The target is a HEAT repeat protein from Eikenella.

Target sequence: MNNNELIEQIKNPQTPLRDKIPMILDLAEQRNREIYPLILAALNSAEYAKVRGTLIYALANYPAKPLFEKAIGWLIDGNFEMAHEAAGILDKIEKIEGVRAEKAYAALTAALNNPANETWRVELLGEVLGMFE

Starting binder sequence: SSIKLSAEELKWIAEELKKMMDELAKSNVDEELLRELQRLYKIVKQRIKDREDDDDDDDDDDDDEELLYRIFRILFKIYKAKKEKERR

This is the structural model for those sequences.
Amino acid sequence: MNNNELIEQIKNPQTPLRDKIPMILDLAEQRNREIYPLILAALNSAEYAKVRGTLIYALANYPAKPLFEKAIGWLIDGNFEMAHEAAGILDKIEKIEGVRAEKAYAALTAALNNPANETWRVELLGEVLGMFE
Amino acid sequence: SSIKLSAEELKWIAEELKKMMDELAKSNVDEELLRELQRLYKIVKQRIKDREDDDDDDDDDDDDEELLYRIFRILFKIYKAKKEKERR
Repeated sequence: MNNNELIEQIKNPQTPLRDKIPMILDLAEQRNREIYPLILAALNSAEYAKVRGTLIYALANYPAKPLFEKAIGWLIDGNFEMAHEAAGILDKIEKIEGVRAEKAYAALTAALNNPANETWRVELLGEVLGMFE
Repeated sequence: SSIKLSAEELKWIAEELKKMMDELAKSNVDEELLRELQRLYKIVKQRIKDREDDDDDDDDDDDDEELLYRIFRILFKIYKAKKEKERR
């Protein structure tokens, strides 16, 4: 099945999710340009609610720096799998400078102080904050 | 139709992932690949915890097929990394 056929299957509401995931991962490994915005949209859809961590894993095949602010958001608000995949994207970014870095540091510091955080999130936020130092 | 692994099957997978992590750490390893494997290991461990906690209602919709597919993909990446090392 060629890439155009894979994209059509992924867009088809009749295609089962279990079949879409391997197609998405294959296209993402090739850094296919058409699947990228579809993955971003899928992260906000009910259809993919149980596989959002795997979608973020797929995004890790692409340049990390454009995903910086999204990954910060997923780290702070995502479930266990989403947060860990987001940390993996952040780990690939060597430098963020200026206002972007300042806003991220403030958001992470505020998030770390949230008393509702589970232990795993506190540990992960702390690890990511260490990258700014 | 769906694939749901038992806590015991997930534990076996975690043991195999740990072995792969140890092997990559000993070899002239792709550090990024080791970090990817470490994240997958953490995800599997969390699923084990969730399955063992068995909060009355395990949410029967759980499906591990995407997890298995990710494991197959990382196995292939490890194979490729070993093949590249053999060419040096």

All structures and binding outcomes here are computed predictions, with no affinity measurements behind them.

## Variant 1

Arg39Ser + Glu66Met alters the starting binder, the first reference. Arg39 in helix 2 pairs with target Glu85 and rests against Gly88; Glu66 in helix 3 touches target Val51, near the like-charged Glu81. Predicted affinity falls. Met66 packs against target Ile21, Val51 and Thr54, but Ser39 offers Glu85 only a hydrogen bond. The lost charge pairing may outweigh the added packing.

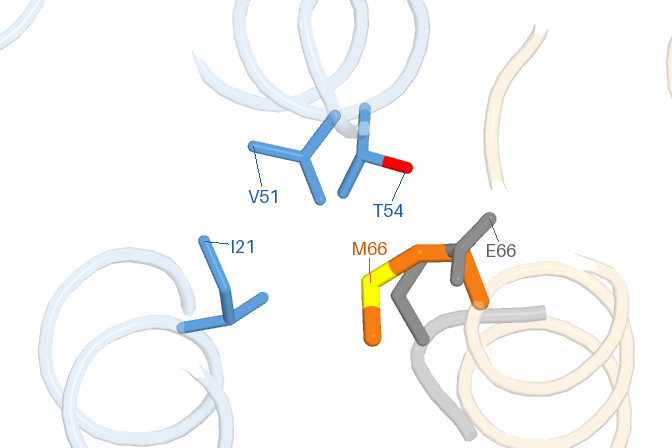
Glu66Met beside target Ile21, Val51 and Thr54, with the old side chain gray, the new one orange and target residues blue. Dashes in these pictures mark polar contacts in a single prediction; the text follows the consensus of the predictions, so the two can differ.

## Variant 2

Ser1Asn + Asp59Glu + Glu66Gln changes a terminal serine grazing target Arg18, a loop aspartate paired with target Lys50, and Glu66 again. The modelled interaction gets weaker. Gln66 touches target Ile21 and Val51, but neither Glu59 nor binder Asp61 forms a salt bridge with Lys50, a plausible cost.

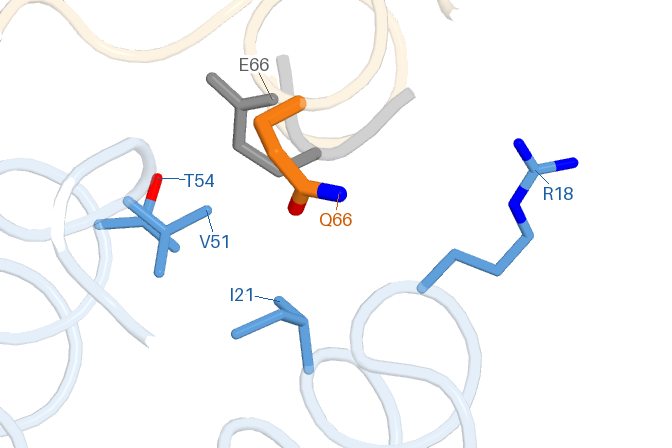
Glu66Gln with target Arg18, Ile21, Val51 and Thr54.

## Variant 3

In Asp61Glu + Arg70Ser, the loop aspartate pairs with target Lys50, while Arg70 in helix 3 lies against target Thr54 and Tyr57 and pairs with Glu85. The modelled interface deteriorates sharply, leaving no reliable placement of the binder. Arg70Ser is the likelier cause, since serine has neither arginine's reach nor its charge.

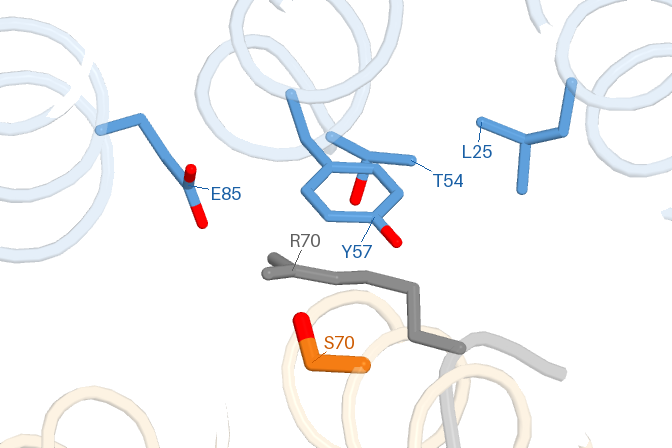
Arg70Ser with target Leu25, Thr54, Tyr57 and Glu85.

## Variant 4

Ile3Arg + Lys77Tyr replaces a loop residue without lasting target contact and a helix 3 lysine hydrogen-bonded to target Tyr57. This variant is far inferior by the score, and its position on the target is uncertain. A rigid, neutral ring may fit poorly near target Tyr57 and Glu29, although Arg3 could also contribute.

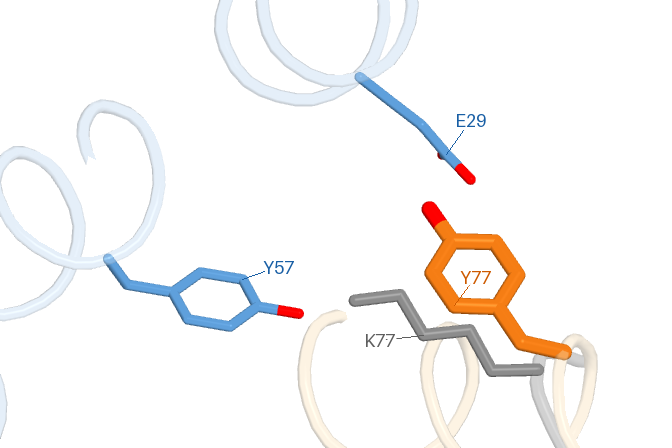
Lys77Tyr, laid onto the earlier design's pose, with target Glu29 and Tyr57.

## Variant 5

Arg39His + Arg47Glu exchanges the helix 2 partners of target Glu85 and Glu81. The pair is predicted to diminish binding greatly, and no trustworthy complex emerges. Histidine is mostly uncharged and glutamate is negative, so attraction to this acidic patch probably gives way to repulsion.

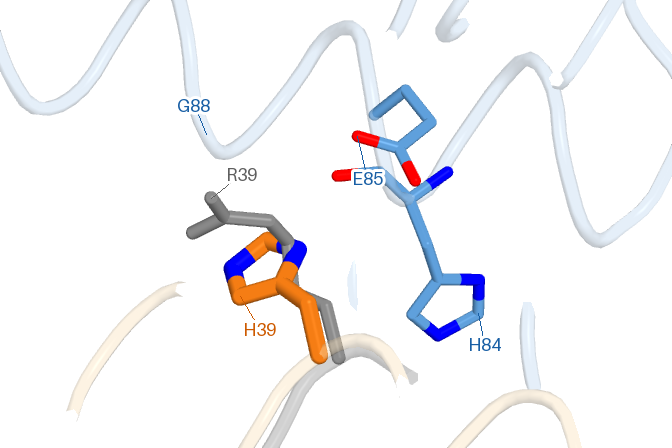
Arg39His with target His84, Glu85 and Gly88.

## Variant 6

Glu65Gln + Arg73Ile acts on helix 3. Glu65 leans on target Arg18; Arg73 pairs with target Glu29, packs against Leu25 and hydrogen-bonds to its backbone. Predicted affinity rises, and both mutations enter the reference. Gln65 stays against Arg18, while Ile73 keeps only the Leu25 packing. A compact hydrophobic side chain may suit that leucine, though neither mutation is tested alone.

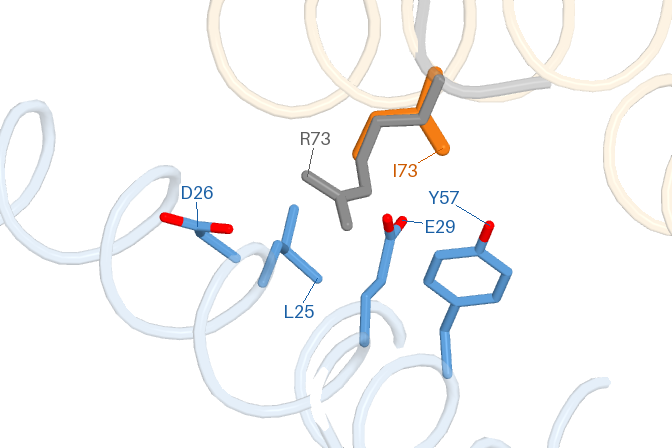
Arg73Ile with target Leu25, Asp26, Glu29 and Tyr57.

## Variant 7

Lys45Glu + Gln46His changes neighbours in helix 2, of which only Gln46 steadily touches the target, at Phe80. Predicted binding is essentially unchanged, so the reference stays. His46 still meets Phe80, and Glu45 finds no partner, which may explain why the charge reversal is tolerated.

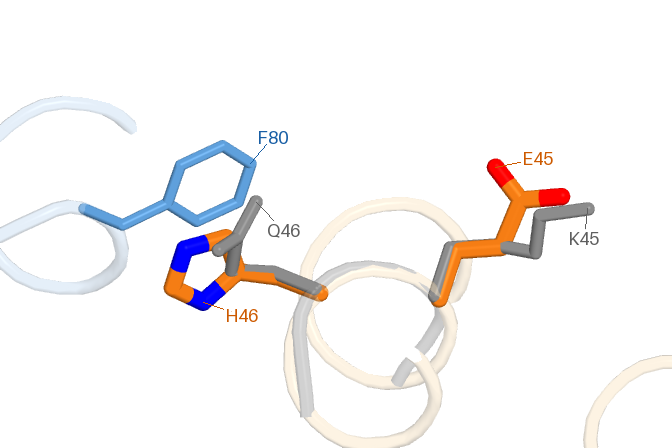
Gln46His and Lys45Glu with target Phe80.

## Variant 8

Glu36Asp + Gln46Leu replaces a helix 2 glutamate that packs against and hydrogen-bonds to target Tyr57, along with the glutamine on target Phe80. The modelled interaction gets much weaker. Leu46 retains Phe80, but the shorter Asp36 loses Tyr57, as does binder Lys77. Disruption around that tyrosine is a possible cause.

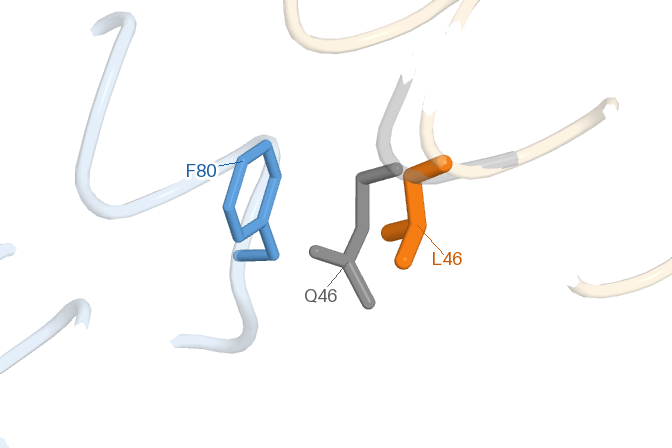
Gln46Leu with target Phe80.

## Variant 9

With Arg35Tyr + Glu66Asn, the residues at stake are the helix 2 partner of target Asp91 and the glutamate on target Val51. The result is inferior by the score. Asn66 touches target Thr54, while Tyr35 merely brushes Asp91. Losing that salt bridge, and another between binder Asp62 and target Lys50, probably contributes.

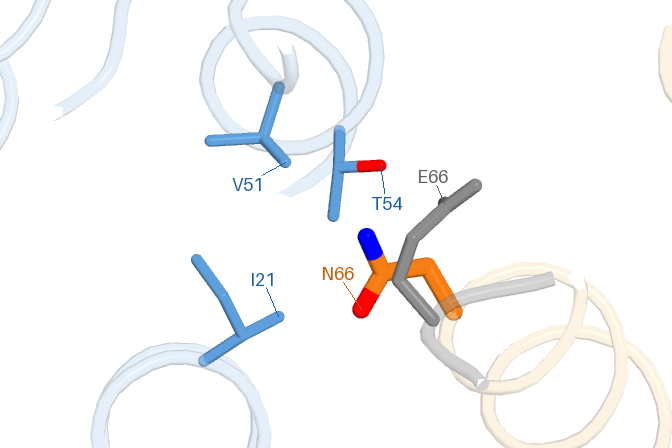
Glu66Asn with target Ile21, Val51 and Thr54.

## Variant 10

Glu36Phe + Tyr69Asp alters the glutamate on target Tyr57 and a helix 3 tyrosine covering target Pro22 and Leu25. The modelled interface deteriorates. Phe36 packs against Tyr57, but the hydrogen bonds from binder positions 36 and 77 disappear. Asp69 reaches only Pro22, and its charge is probably a poor match for this nonpolar patch.

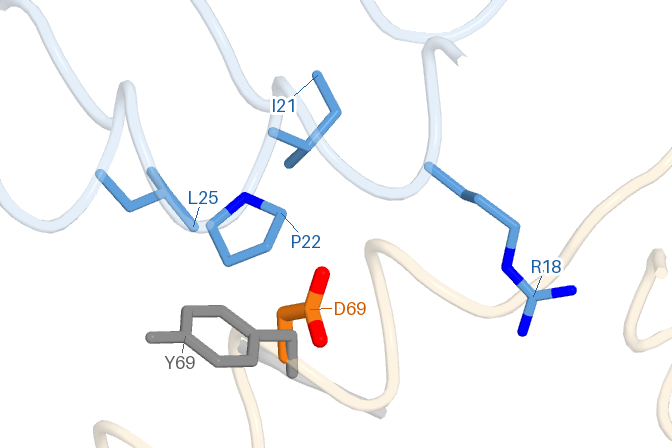
Tyr69Asp with target Arg18, Ile21, Pro22 and Leu25.

## Variant 11

Gln46His + Arg51Lys revisits the contact with target Phe80 and changes a helix 2 arginine with no steady partner. Predicted affinity stays about level, and neither mutation is kept. His46 again rests on Phe80 and Lys51 remains unengaged, suggesting that histidine can stand in for glutamine here.

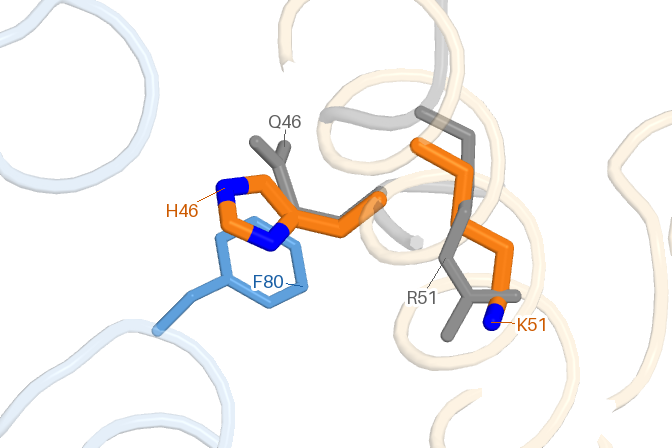
Gln46His and Arg51Lys with target Phe80.

## Variant 12

Arg39Tyr + Glu66Thr replaces the arginine paired with target Glu85 and the glutamate on target Val51. Predicted affinity falls steeply. Tyr39 packs against target His84, Ala87 and Gly88, and Thr66 against Thr54, but position 39 no longer pairs with Glu85. Every variant lacking Arg39 has fared worse, suggesting that its charge matters, although each carries another mutation.

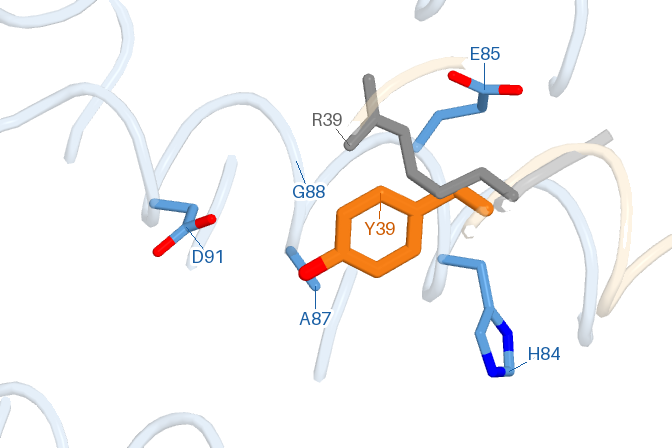
Arg39Tyr with target His84, Glu85, Ala87, Gly88 and Asp91.

## Variant 13

Glu36Met + Arg47His + Gln65Pro changes the residues facing target Tyr57, Glu81 and Arg18, respectively. Together they are predicted to diminish binding severely, with no dependable binding geometry. Losing the Glu81 salt bridge is a plausible cause, as in variant 5, though methionine's nonpolar tip or proline's rigidity could also matter.

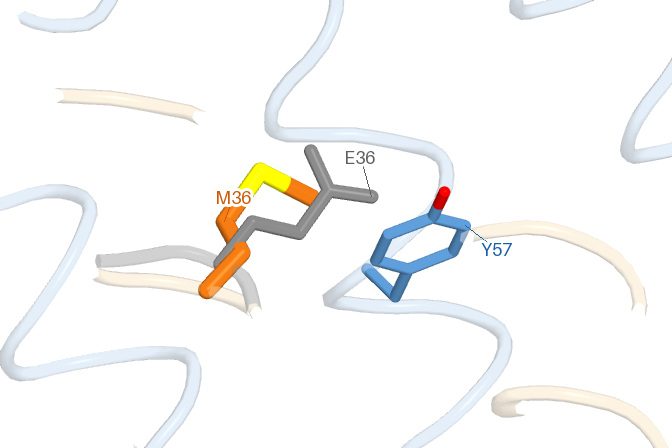
Glu36Met with target Tyr57.

## Variant 14

Leu40Gln + Tyr69Leu exchanges a helix 2 leucine without steady target contact and the tyrosine over target Pro22 and Leu25. The modelled interaction gets stronger, making this the reference. Gln40 hydrogen-bonds to target Glu85, and Leu69 preserves the nonpolar packing without a ring; either may help. Binder Glu36 leaves target Tyr57, so that contact appears dispensable here.

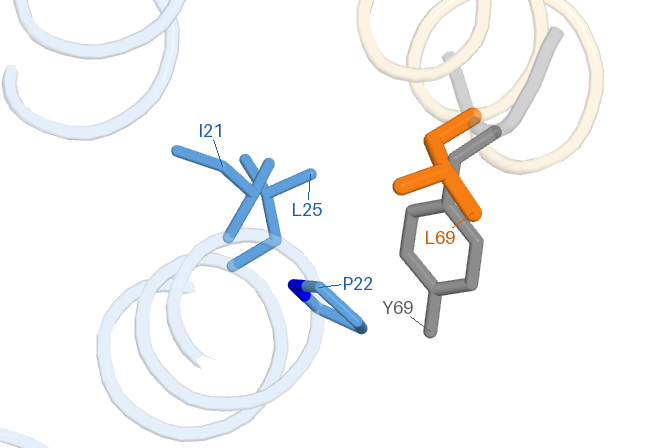
Tyr69Leu with target Ile21, Pro22 and Leu25.

## Variant 15

In Ile3Leu + Asp59Gly + Ile74Val, Ile3 grazes target Arg18, Asp59 now lacks a stable partner, and Ile74 in helix 3 touches target Tyr57. The variant is comparable by the score, and the reference is retained. Val74 keeps the Tyr57 contact, while Leu3 and Gly59 are unengaged, so apparently little of importance changes.

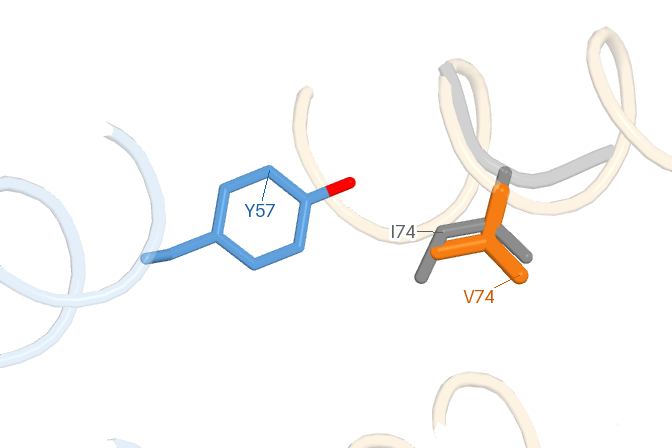
Ile74Val with target Tyr57.

## Variant 16

Glu8Ala + Lys42Arg + Glu66Pro spans all three helices. Glu8 has no steady target contact, and Lys42 skims target Phe80 and His84. Glu66 now touches target Val51 and Thr54, hydrogen-bonding to the latter, and remains near Glu81. The combination is predicted to boost binding and becomes the reference.

Ala8 stays unengaged, Arg42 pairs with target Glu127, and Pro66 packs against Thr54. The new salt bridge may help, as may proline's tolerance of a helix's first turn. Relief of repulsion from Glu81 is not a sufficient explanation, since earlier variants with a neutral residue 66 all fared worse.

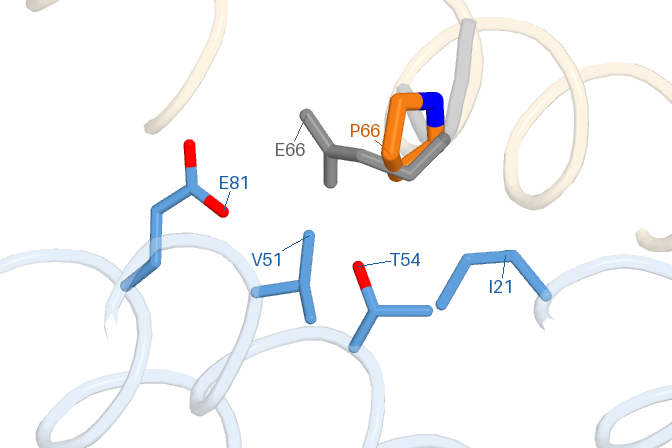
Glu66Pro with target Ile21, Val51, Thr54 and Glu81.

## What the target wants

Variant 16 is the best design, with a confidently modelled interface and predicted binding far above that of the start. It carries Glu8Ala + Leu40Gln + Lys42Arg + Glu65Gln + Glu66Pro + Tyr69Leu + Arg73Ile.

Final binder sequence: SSIKLSAAELKWIAEELKKMMDELAKSNVDEELLRELQRQYRIVKQRIKDREDDDDDDDDDDDDQPLLLRIFIILFKIYKAKKEKERR

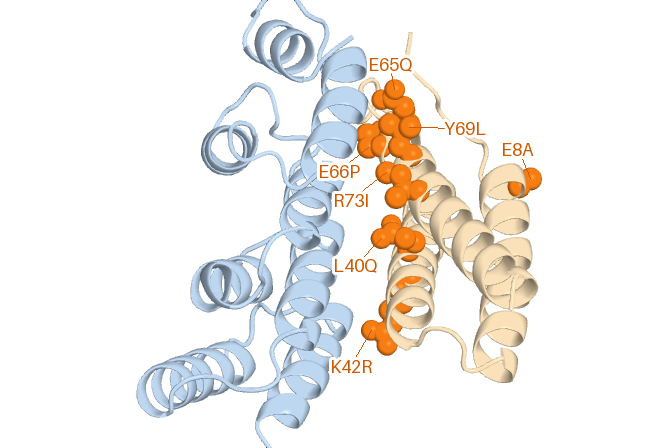
The whole final complex, with the target pale blue, the binder pale orange and side chains that differ from the start as orange spheres.

The predictions favor long, positive side chains facing the target's acidic residues. Binder Arg39, Arg47 and Arg70 engage target Glu81 and Glu85, supported by a hydrogen bond from binder Gln40. Binder Arg35, Arg42 and Lys77 pair with target Asp91, Glu127 and Glu29, respectively, while binder Glu32 complements target Lys92.

On the nonpolar patches, they favor aliphatic residues at binder positions 69 and 73 against target Leu25, and Ile43 with glutamine or histidine at 46 against target Phe80. Binder Gln65 and Pro66 fit beside target Arg18 and Thr54.

The changes to avoid, by these predictions, are removing the arginines at binder positions 35, 39, 47 and 70, placing an acid at 47 or 69, and putting tyrosine at 77. Because the mutations always come in groups, these preferences remain inferences.